User: The target is DNA repair protein RecO from Gammaproteobacteria.

Target sequence: MMRNEVLHGYMIHHRKYREKSHIVHLFTQEYGRVDGILRQTPPPQYQPIRLQATGKSELKNFTKLEILNQPVFFFGDAFFAGFYLNEIVLRLCPLEEAMPQTFEQYQLTLLQLQQLSSHENPDFHEKIAA

Starting nanobody, numbered sequentially: EVQLVESGGGLVQPGGSLRLSCAASGGTFSSSAMGWFRQAPGKEREFVAAIFLRSGSTAYADSVKGRFTISADNSKNTAYLQMNSLKPEDTAVYYCAKGPSLLFDDWGQGTLVTVSS

Predicted starting complex, target first:
């Protein structure tokens, strides 16, 4: 299904897989949720990335990971709000289904969380419920 | 390949206005986002504003909300940044960027904006 397909997005969850690999769960602009194997240290959450994906199964091979040169969205206490957002995406967004409006809202929400992070323990449930 | 050319920078007094332009060539314009970032001397590059070209949705850094307006003209493959009520803190090199959503692949060379008496 995918052959050296270029993807842009975010890593929302990862876990170790064998000795030198990780299973990573992505939220991407092109294909929505995409899961795969990465044979290097996973990128930080919320860091914009680009990579290539290859494979027919629901678990792709990821190569050519690049971290995009732009500001990261999160520091400190806002990090927990981002985990909640990523759990929602992981559990509710279907695999390999492009969701351009949802992806846009995800990015806008990350930016809003960054802007709120300096002095608050906010009730972010209201921000995420949309 | 996408090429981005910024223009409109210059020297302006505090309280003044400038309009930056970023002309894009190559690539798909309507499926992208365009944005502006800036970098002051000795500081890291920071987000200023962005626009999703298909939806028209916009986002701004808190430091510029109410003063800066991003817009786009899809027929000209060009994004604009209208900067009003400029402050000395706005002095920086302003970079245009373009990519799929707010995941910016391509960057311009930058245009200098100086806000000074």
């Amino acid at each position: 299904m995918m052959r050296n397909e270029v993807l842009h997005g975010y890593m929302i969850h990862h876990r170790k897989y064998r000795e030198k690999s990780h299973i990573v769960h992505l939220f991407t602009q092109e294909y929505g949720r995409v899961d795969g194997i990465l044979r290097q240290t996973p990128p930080p959450q919320y860091q914009p990335i680009r990579l290539q994906a290859t494979g027919k199964s629901e678990l792709k091979n990821f190569t050519k990971l690049e971290i995009l040169n732009q500001p990261v969205f999160f520091f400190g206490d806002a990090f927990f709000a981002g985990f909640y957002l990523n759990e929602i995406v992981l559990r509710l967004c279907p695999l390999e289904e492009a969701m351009p409006q949802t992806f846009e809202q995800y990015q806008l929400t990350l930016l809003q969380l960054q802007q709120l992070s300096s002095h608050e323990n906010p009730d972010f449930h209201e921000k995420i419920a949309a | 390949e996408v090429q981005l050319v910024e223009s409109g920078g210059g020297l302006v007094q505090p309280g003044g206005s400038l309009r930056l332009s970023c002309a894009a060539s190559g690539g798909t314009f309507s499926s992208s986002a365009m944005g502006w970032f800036r970098q002051a001397p000795g500081k890291e590059r920071e987000f200023v504003a962005a626009i999703f070209l298909r939806s028209g949705s916009t986002a701004y850094a808190d430091s510029v909300k109410g003063r800066f307006t991003i817009s786009a003209d899809n027929s000209k493959n060009t994004a604009y940044l209208q900067m009003n009520s400029l402050k000395p803190e706005d002095t920086a090199v302003y970079y245009c960027a373009k990519g799929p959503s707010l995941l910016f692949d391509d960057w311009g060379q930058g245009t200098l904006v100086t806000v000074s008496s």

All structures and binding outcomes here are predicted, not measured.

Would editing the binder's serine 101 to isoleucine be expected to raise or lower binding?

Model: Lower it sharply, most likely. Ser101, in CDR3, hydrogen-bonds to target Gln29 and rests against target Phe103. With isoleucine, the binder cannot be placed reliably. A branched, nonpolar side chain cannot make that bond and may crowd the site.

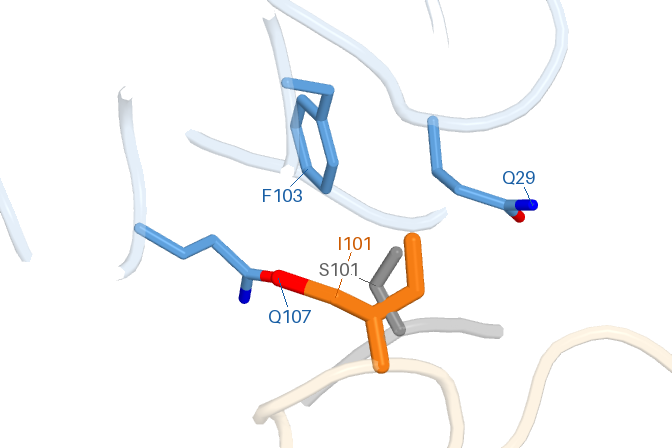
Serine 101 to isoleucine near target Gln29, Phe103 and Gln107, with the old side chain gray, the new one orange and target residues blue. Dashes in these pictures mark polar contacts in a single prediction; the text goes by what most predictions agree on, which may be fewer bonds.

User: What would you expect from serine 57 to threonine with proline 100 to leucine?

Model: Expect weaker binding, likely. Ser57 in CDR2 hydrogen-bonds to target Glu104, while Pro100 in CDR3 lies against target His8 and Gln29. No dependable complex emerges, and either edit could be responsible.

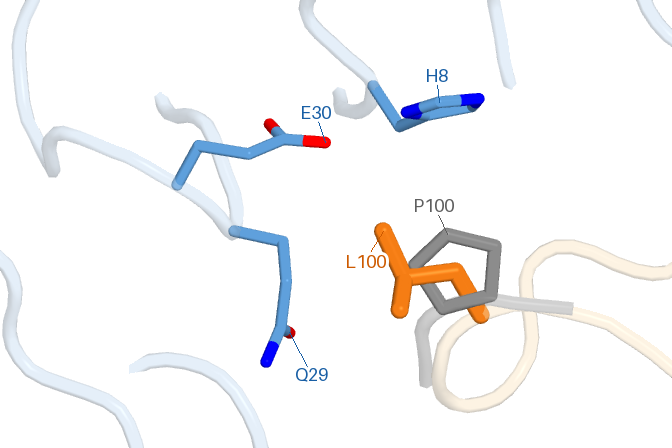
Proline 100 to leucine near target His8, Gln29 and Glu30.

User: Does threonine 58 to valine reduce predicted affinity?

Model: No, predicted affinity seems steady. Thr58 in CDR2 only grazes target Leu108, and valine makes no lasting contact, so little seems at stake. The starting sequence remains the working design.

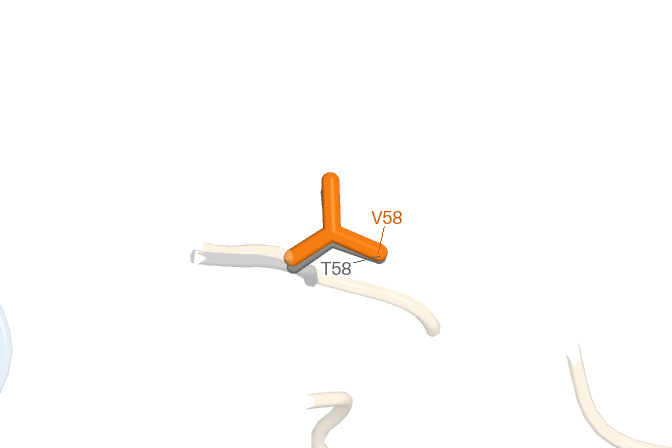
Threonine 58 to valine, with no target residue close enough to draw.

User: Would phenylalanine 104 to lysine be expected to raise or lower binding?

Model: Lower it greatly, the prediction suggests. The binder's Phe104 hydrogen-bonds through its backbone to target Gln70. Lysine has the same backbone, yet the binding mode becomes uncertain, so the ring may help hold CDR3 in shape.

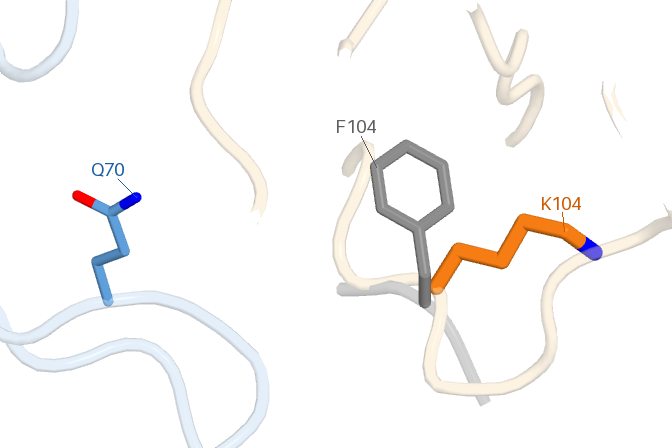
Phenylalanine 104 to lysine beside target Gln70.

User: What would you expect from serine 57 to arginine?

Model: Expect stronger binding, probably. Serine's hydrogen bond to target Glu104 gives way to one with target Gln105, and arginine also lies against target Leu108. Its length plausibly lets it serve both polar and nonpolar parts of this helix. This becomes the working design.

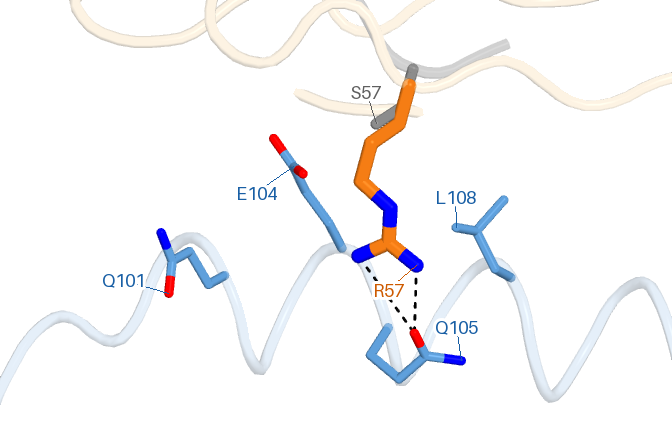
Serine 57 to arginine near target Glu104, Gln105 and Leu108.

User: Does serine 101 to leucine with aspartate 105 to glutamine reduce predicted affinity?

Model: Yes, predicted affinity falls steeply. In the working design, Ser101 hydrogen-bonds to target Gln29 and Gln107, while Asp105 in CDR3 bonds to target His8 and forms a salt bridge with target Arg50. The variant has no reliable placement. That echoes isoleucine at 101, though this step cannot separate the edits.

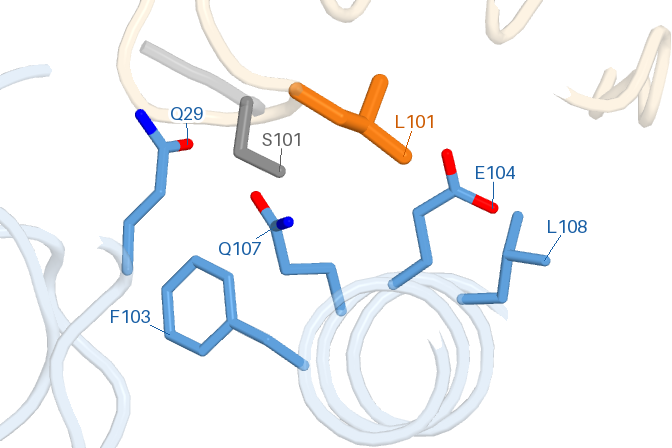
Serine 101 to leucine near target Gln29, Phe103 and Gln107.

User: Would alanine 59 to tyrosine, proline 100 to glutamine and leucine 103 to phenylalanine be expected to raise or lower binding?

Model: Lower it sharply, most likely. Ala59 in CDR2 skims target Leu108 and Leu111, Pro100 meets target His8, and Leu103 in CDR3 nestles among target His8, Tyr10, Pro48 and Phe103. All three side chains grow, so crowding might explain why no convincing complex forms.

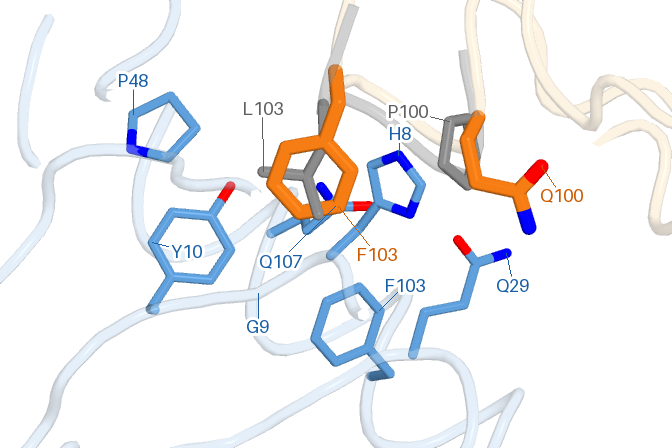
Leucine 103 to phenylalanine and proline 100 to glutamine near target His8, Tyr10, Pro48 and Phe103.

User: What would you expect from phenylalanine 52 to tyrosine with arginine 54 to isoleucine?

Model: Expect stronger binding, probably. In CDR2, Tyr52 keeps phenylalanine's contacts with target Glu104 and Leu108, and adds hydrogen bonds to target Gln107 and the Glu104 backbone. Binder Arg57 also gains a salt bridge with Glu104. Neither residue at 54 holds a contact, which points to tyrosine's hydroxyl without isolating it. Both edits join the working design.

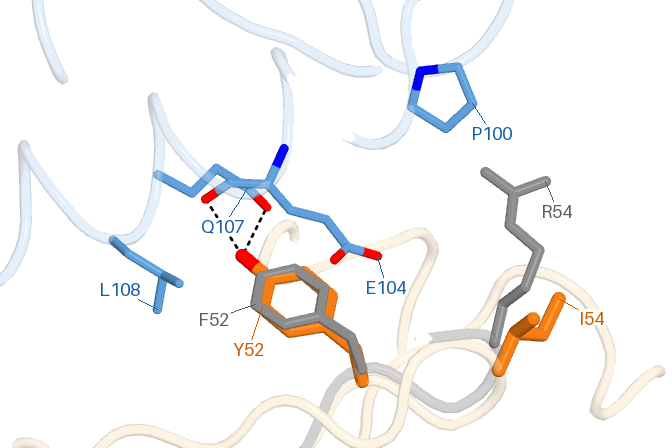
Phenylalanine 52 to tyrosine and arginine 54 to isoleucine near target Glu104, Gln107 and Leu108.

User: Do tyrosine 52 to leucine, phenylalanine 104 to lysine and aspartate 105 to alanine together reduce predicted affinity?

Model: Yes, by a wide margin in the prediction. They remove Tyr52's hydrogen-bonding hydroxyl, the ring against target Gln70 and the charge facing target Arg50, leaving the binder's position unresolved. Lysine at 104 is already unfavorable alone, so this says little about the other two.

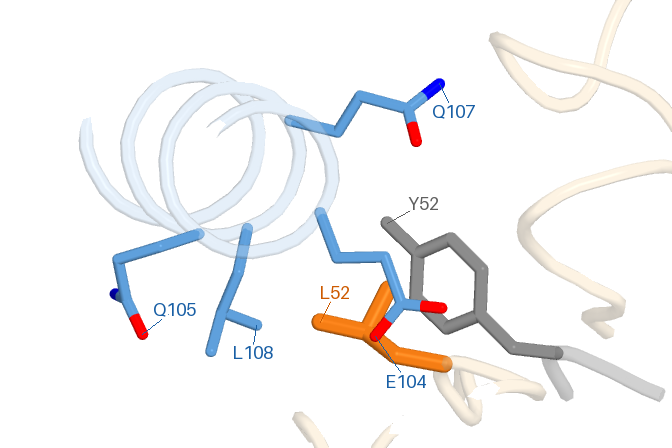
Tyrosine 52 to leucine near target Glu104, Gln107 and Leu108.

User: Would proline 100 to histidine with aspartate 105 to valine be expected to raise or lower binding?

Model: Lower it, most likely. His100 still touches target His8. Val105 trades aspartate's hydrogen bond and salt bridge for nonpolar contact with target Arg50 and Leu68. Losing those bonds or proline's rigidity could explain the drop.

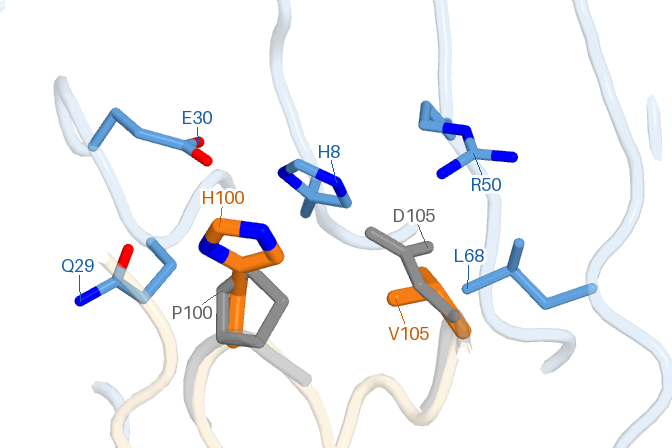
Aspartate 105 to valine and proline 100 to histidine near target His8, Arg50 and Leu68.

User: What would you expect from leucine 103 to alanine?

Model: Expect much weaker binding, likely. Leucine fills a pocket of target His8, Gly9, Tyr10, Pro48 and Phe103, whereas alanine reaches only Pro48. The backbone bonds of binder Leu102 and Phe104 also slip from target Gln70 to Asn69. Filling this pocket appears to anchor CDR3.

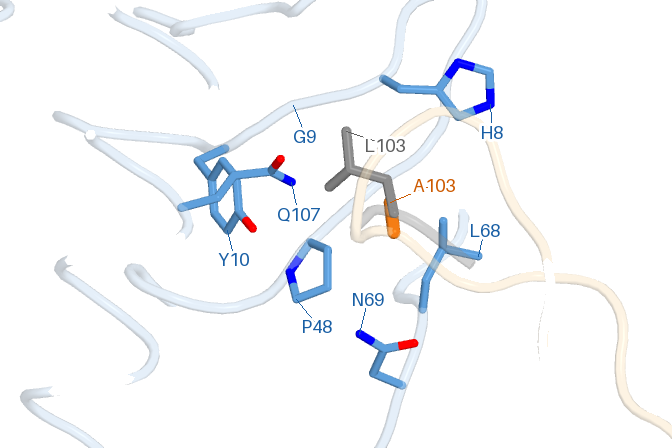
Leucine 103 to alanine near target His8, Gly9, Tyr10 and Pro48.

User: Does serine 55 to asparagine with alanine 59 to leucine reduce predicted affinity?

Model: Yes, predicted affinity drops considerably. Asn55 in CDR2 keeps serine's hydrogen bond to target Glu104, and Leu59 makes fuller contact with target Leu108 and Leu111. However, binder Tyr52 loses its bond to the Glu104 backbone, Arg57 to target Gln105, and Asp62 to target Gln115. The extra bulk may nudge the binder off the helix.

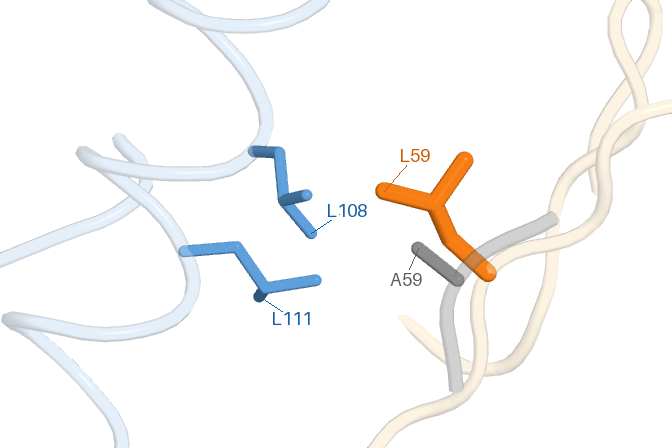
Alanine 59 to leucine beside target Leu108 and Leu111.

User: Would leucine 103 to methionine, phenylalanine 104 to tyrosine and aspartate 105 to threonine be expected to raise or lower binding?

Model: Raise it, most likely. Met103 fills the same pocket, and Tyr104 keeps the ring contact and backbone bond with target Gln70. Thr105 gives up target His8 and Arg50 to touch target Leu68, so that salt bridge seems dispensable here. The contacts do not explain the gain. All three edits enter the working design.

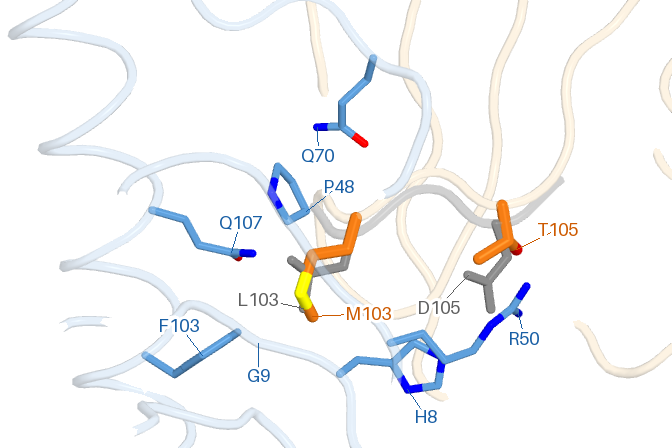
Leucine 103 to methionine and aspartate 105 to threonine near target His8, Pro48, Arg50 and Phe103.

User: What would you expect from tyrosine 52 to tryptophan with proline 100 to asparagine?

Model: Expect far weaker binding, likely. Trp52 still bonds to target Gln107 but not to the target's Glu104 backbone, and Asn100 leaves target His8 for Gln107. The binder shifts and Arg57 loses its salt bridge, perhaps because of the larger ring or a looser CDR3.

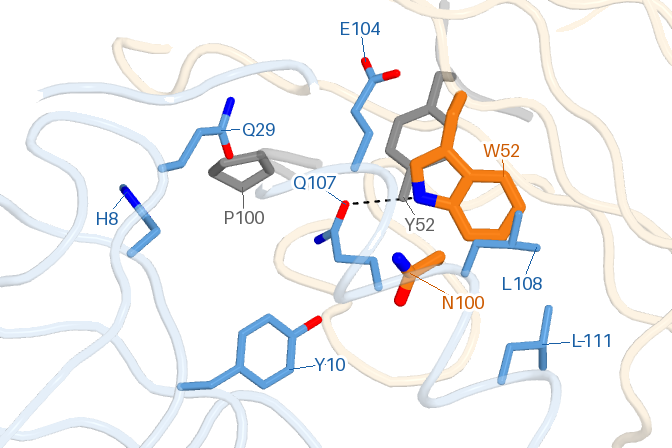
Tyrosine 52 to tryptophan and proline 100 to asparagine near target His8, Glu104 and Gln107.

User: Do proline 100 to asparagine, methionine 103 to leucine and tyrosine 104 to threonine together reduce predicted affinity?

Model: Yes, predicted affinity falls sharply, and no trustworthy complex emerges. Leucine fits the pocket in earlier designs, so suspicion falls on losing the proline against target His8 or the ring against target Gln70.

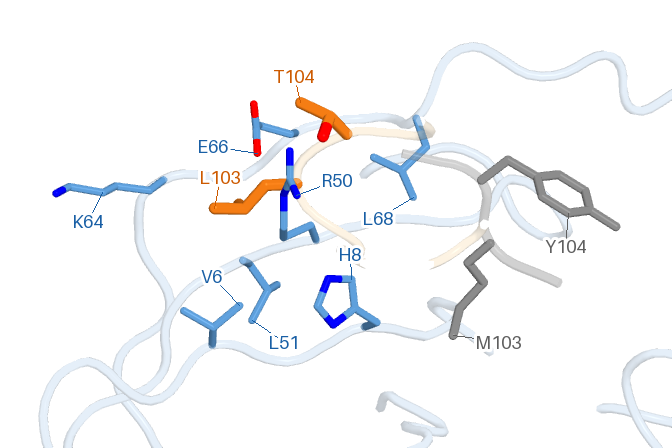
Methionine 103 to leucine and tyrosine 104 to threonine, overlaid on the earlier design's pose, near target His8, Arg50 and Leu68.

User: Would serine 55 to tyrosine with proline 100 to isoleucine be expected to raise or lower binding?

Model: Lower it greatly, most likely. Ser55's bond to target Glu104 and Pro100's contact with target His8 give way to an uncertain binding mode. Tyrosine may be too long for that bond, or CDR3 may need proline's constraint.

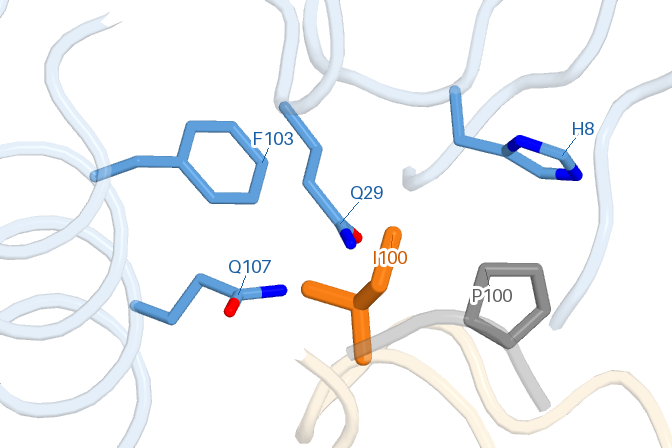
Proline 100 to isoleucine near target His8, Gln29 and Gln107.

User: What would you expect from arginine 57 to serine with tyrosine 104 to phenylalanine?

Model: Expect much weaker binding, likely. Ser57 merely brushes target Glu104, losing the salt bridge and the contacts with target Gln105 and Leu108. Phe104 loses hold of target Gln70, and binder Met103 parts from target Tyr10. This fits arginine's earlier benefit, though both edits may contribute.

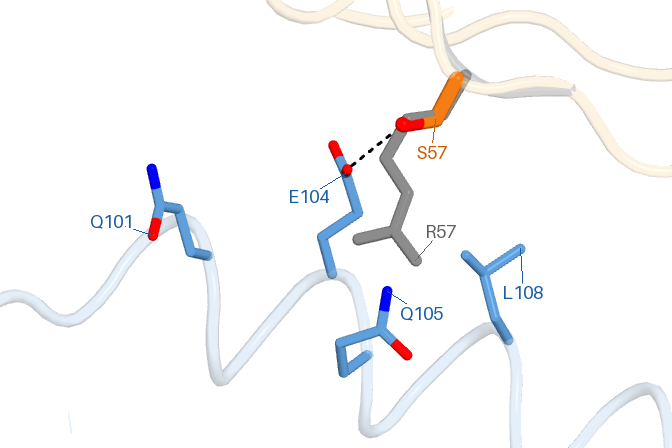
Arginine 57 to serine near target Glu104, Gln105 and Leu108.

User: Does threonine 58 to alanine with tyrosine 104 to lysine reduce predicted affinity?

Model: Yes, predicted affinity drops steeply, with no dependable placement. Thr58 hardly reaches target Leu108 and tolerates valine, so the likelier cause is lysine again replacing the ring beside target Gln70.

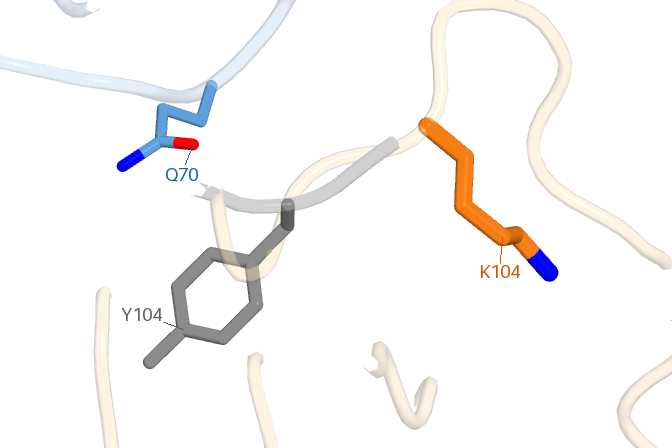
Tyrosine 104 to lysine, overlaid on the earlier design's pose, beside target Gln70.

User: Which design comes out best?

Model: The working design carrying Tyr52, Ile54, Arg57, Met103, Tyr104 and Thr105. It has a confidently modelled interface and is predicted to bind far better than the start.

Final sequence: EVQLVESGGGLVQPGGSLRLSCAASGGTFSSSAMGWFRQAPGKEREFVAAIYLISGRTAYADSVKGRFTISADNSKNTAYLQMNSLKPEDTAVYYCAKGPSLMYTDWGQGTLVTVSS

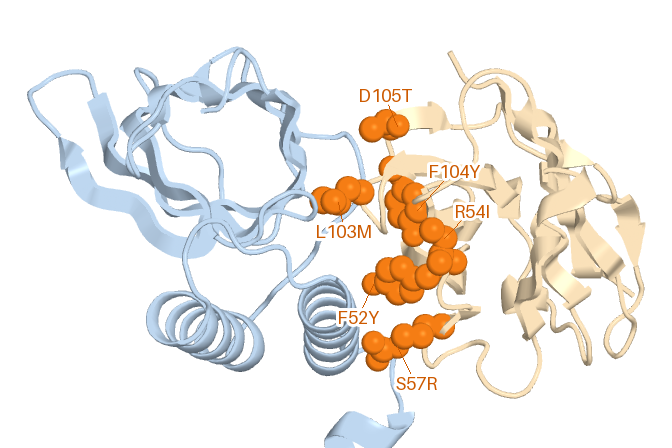
The final complex, with the target pale blue, the binder pale orange and side chains that differ from the start as orange spheres.

User: What does this target want from a binder?

Model: In CDR3, the predictions favor methionine or leucine at 103, filling the pocket of target His8, Gly9, Tyr10, Pro48 and Phe103. They favor an aromatic ring at 104, with backbone bonds from 102 and 104 to target Gln70, and a small serine at 101. Position 105 need not be charged.

In CDR2, they favor tyrosine at 52, serine at 55 and arginine at 57, combining polar bonds to target Glu104, Gln105 and Gln107 with nonpolar contact at Leu108. The binder's framework residues Phe37, Glu44, Phe47, Asp62 and Trp107 also touch the target but are untested.

The predictions argue against bulky nonpolar residues at 101, alanine at 103 and lysine at 104. Replacing Pro100 or enlarging 55 or 59 also fares poorly every time, though always alongside other edits, so those cautions are less certain.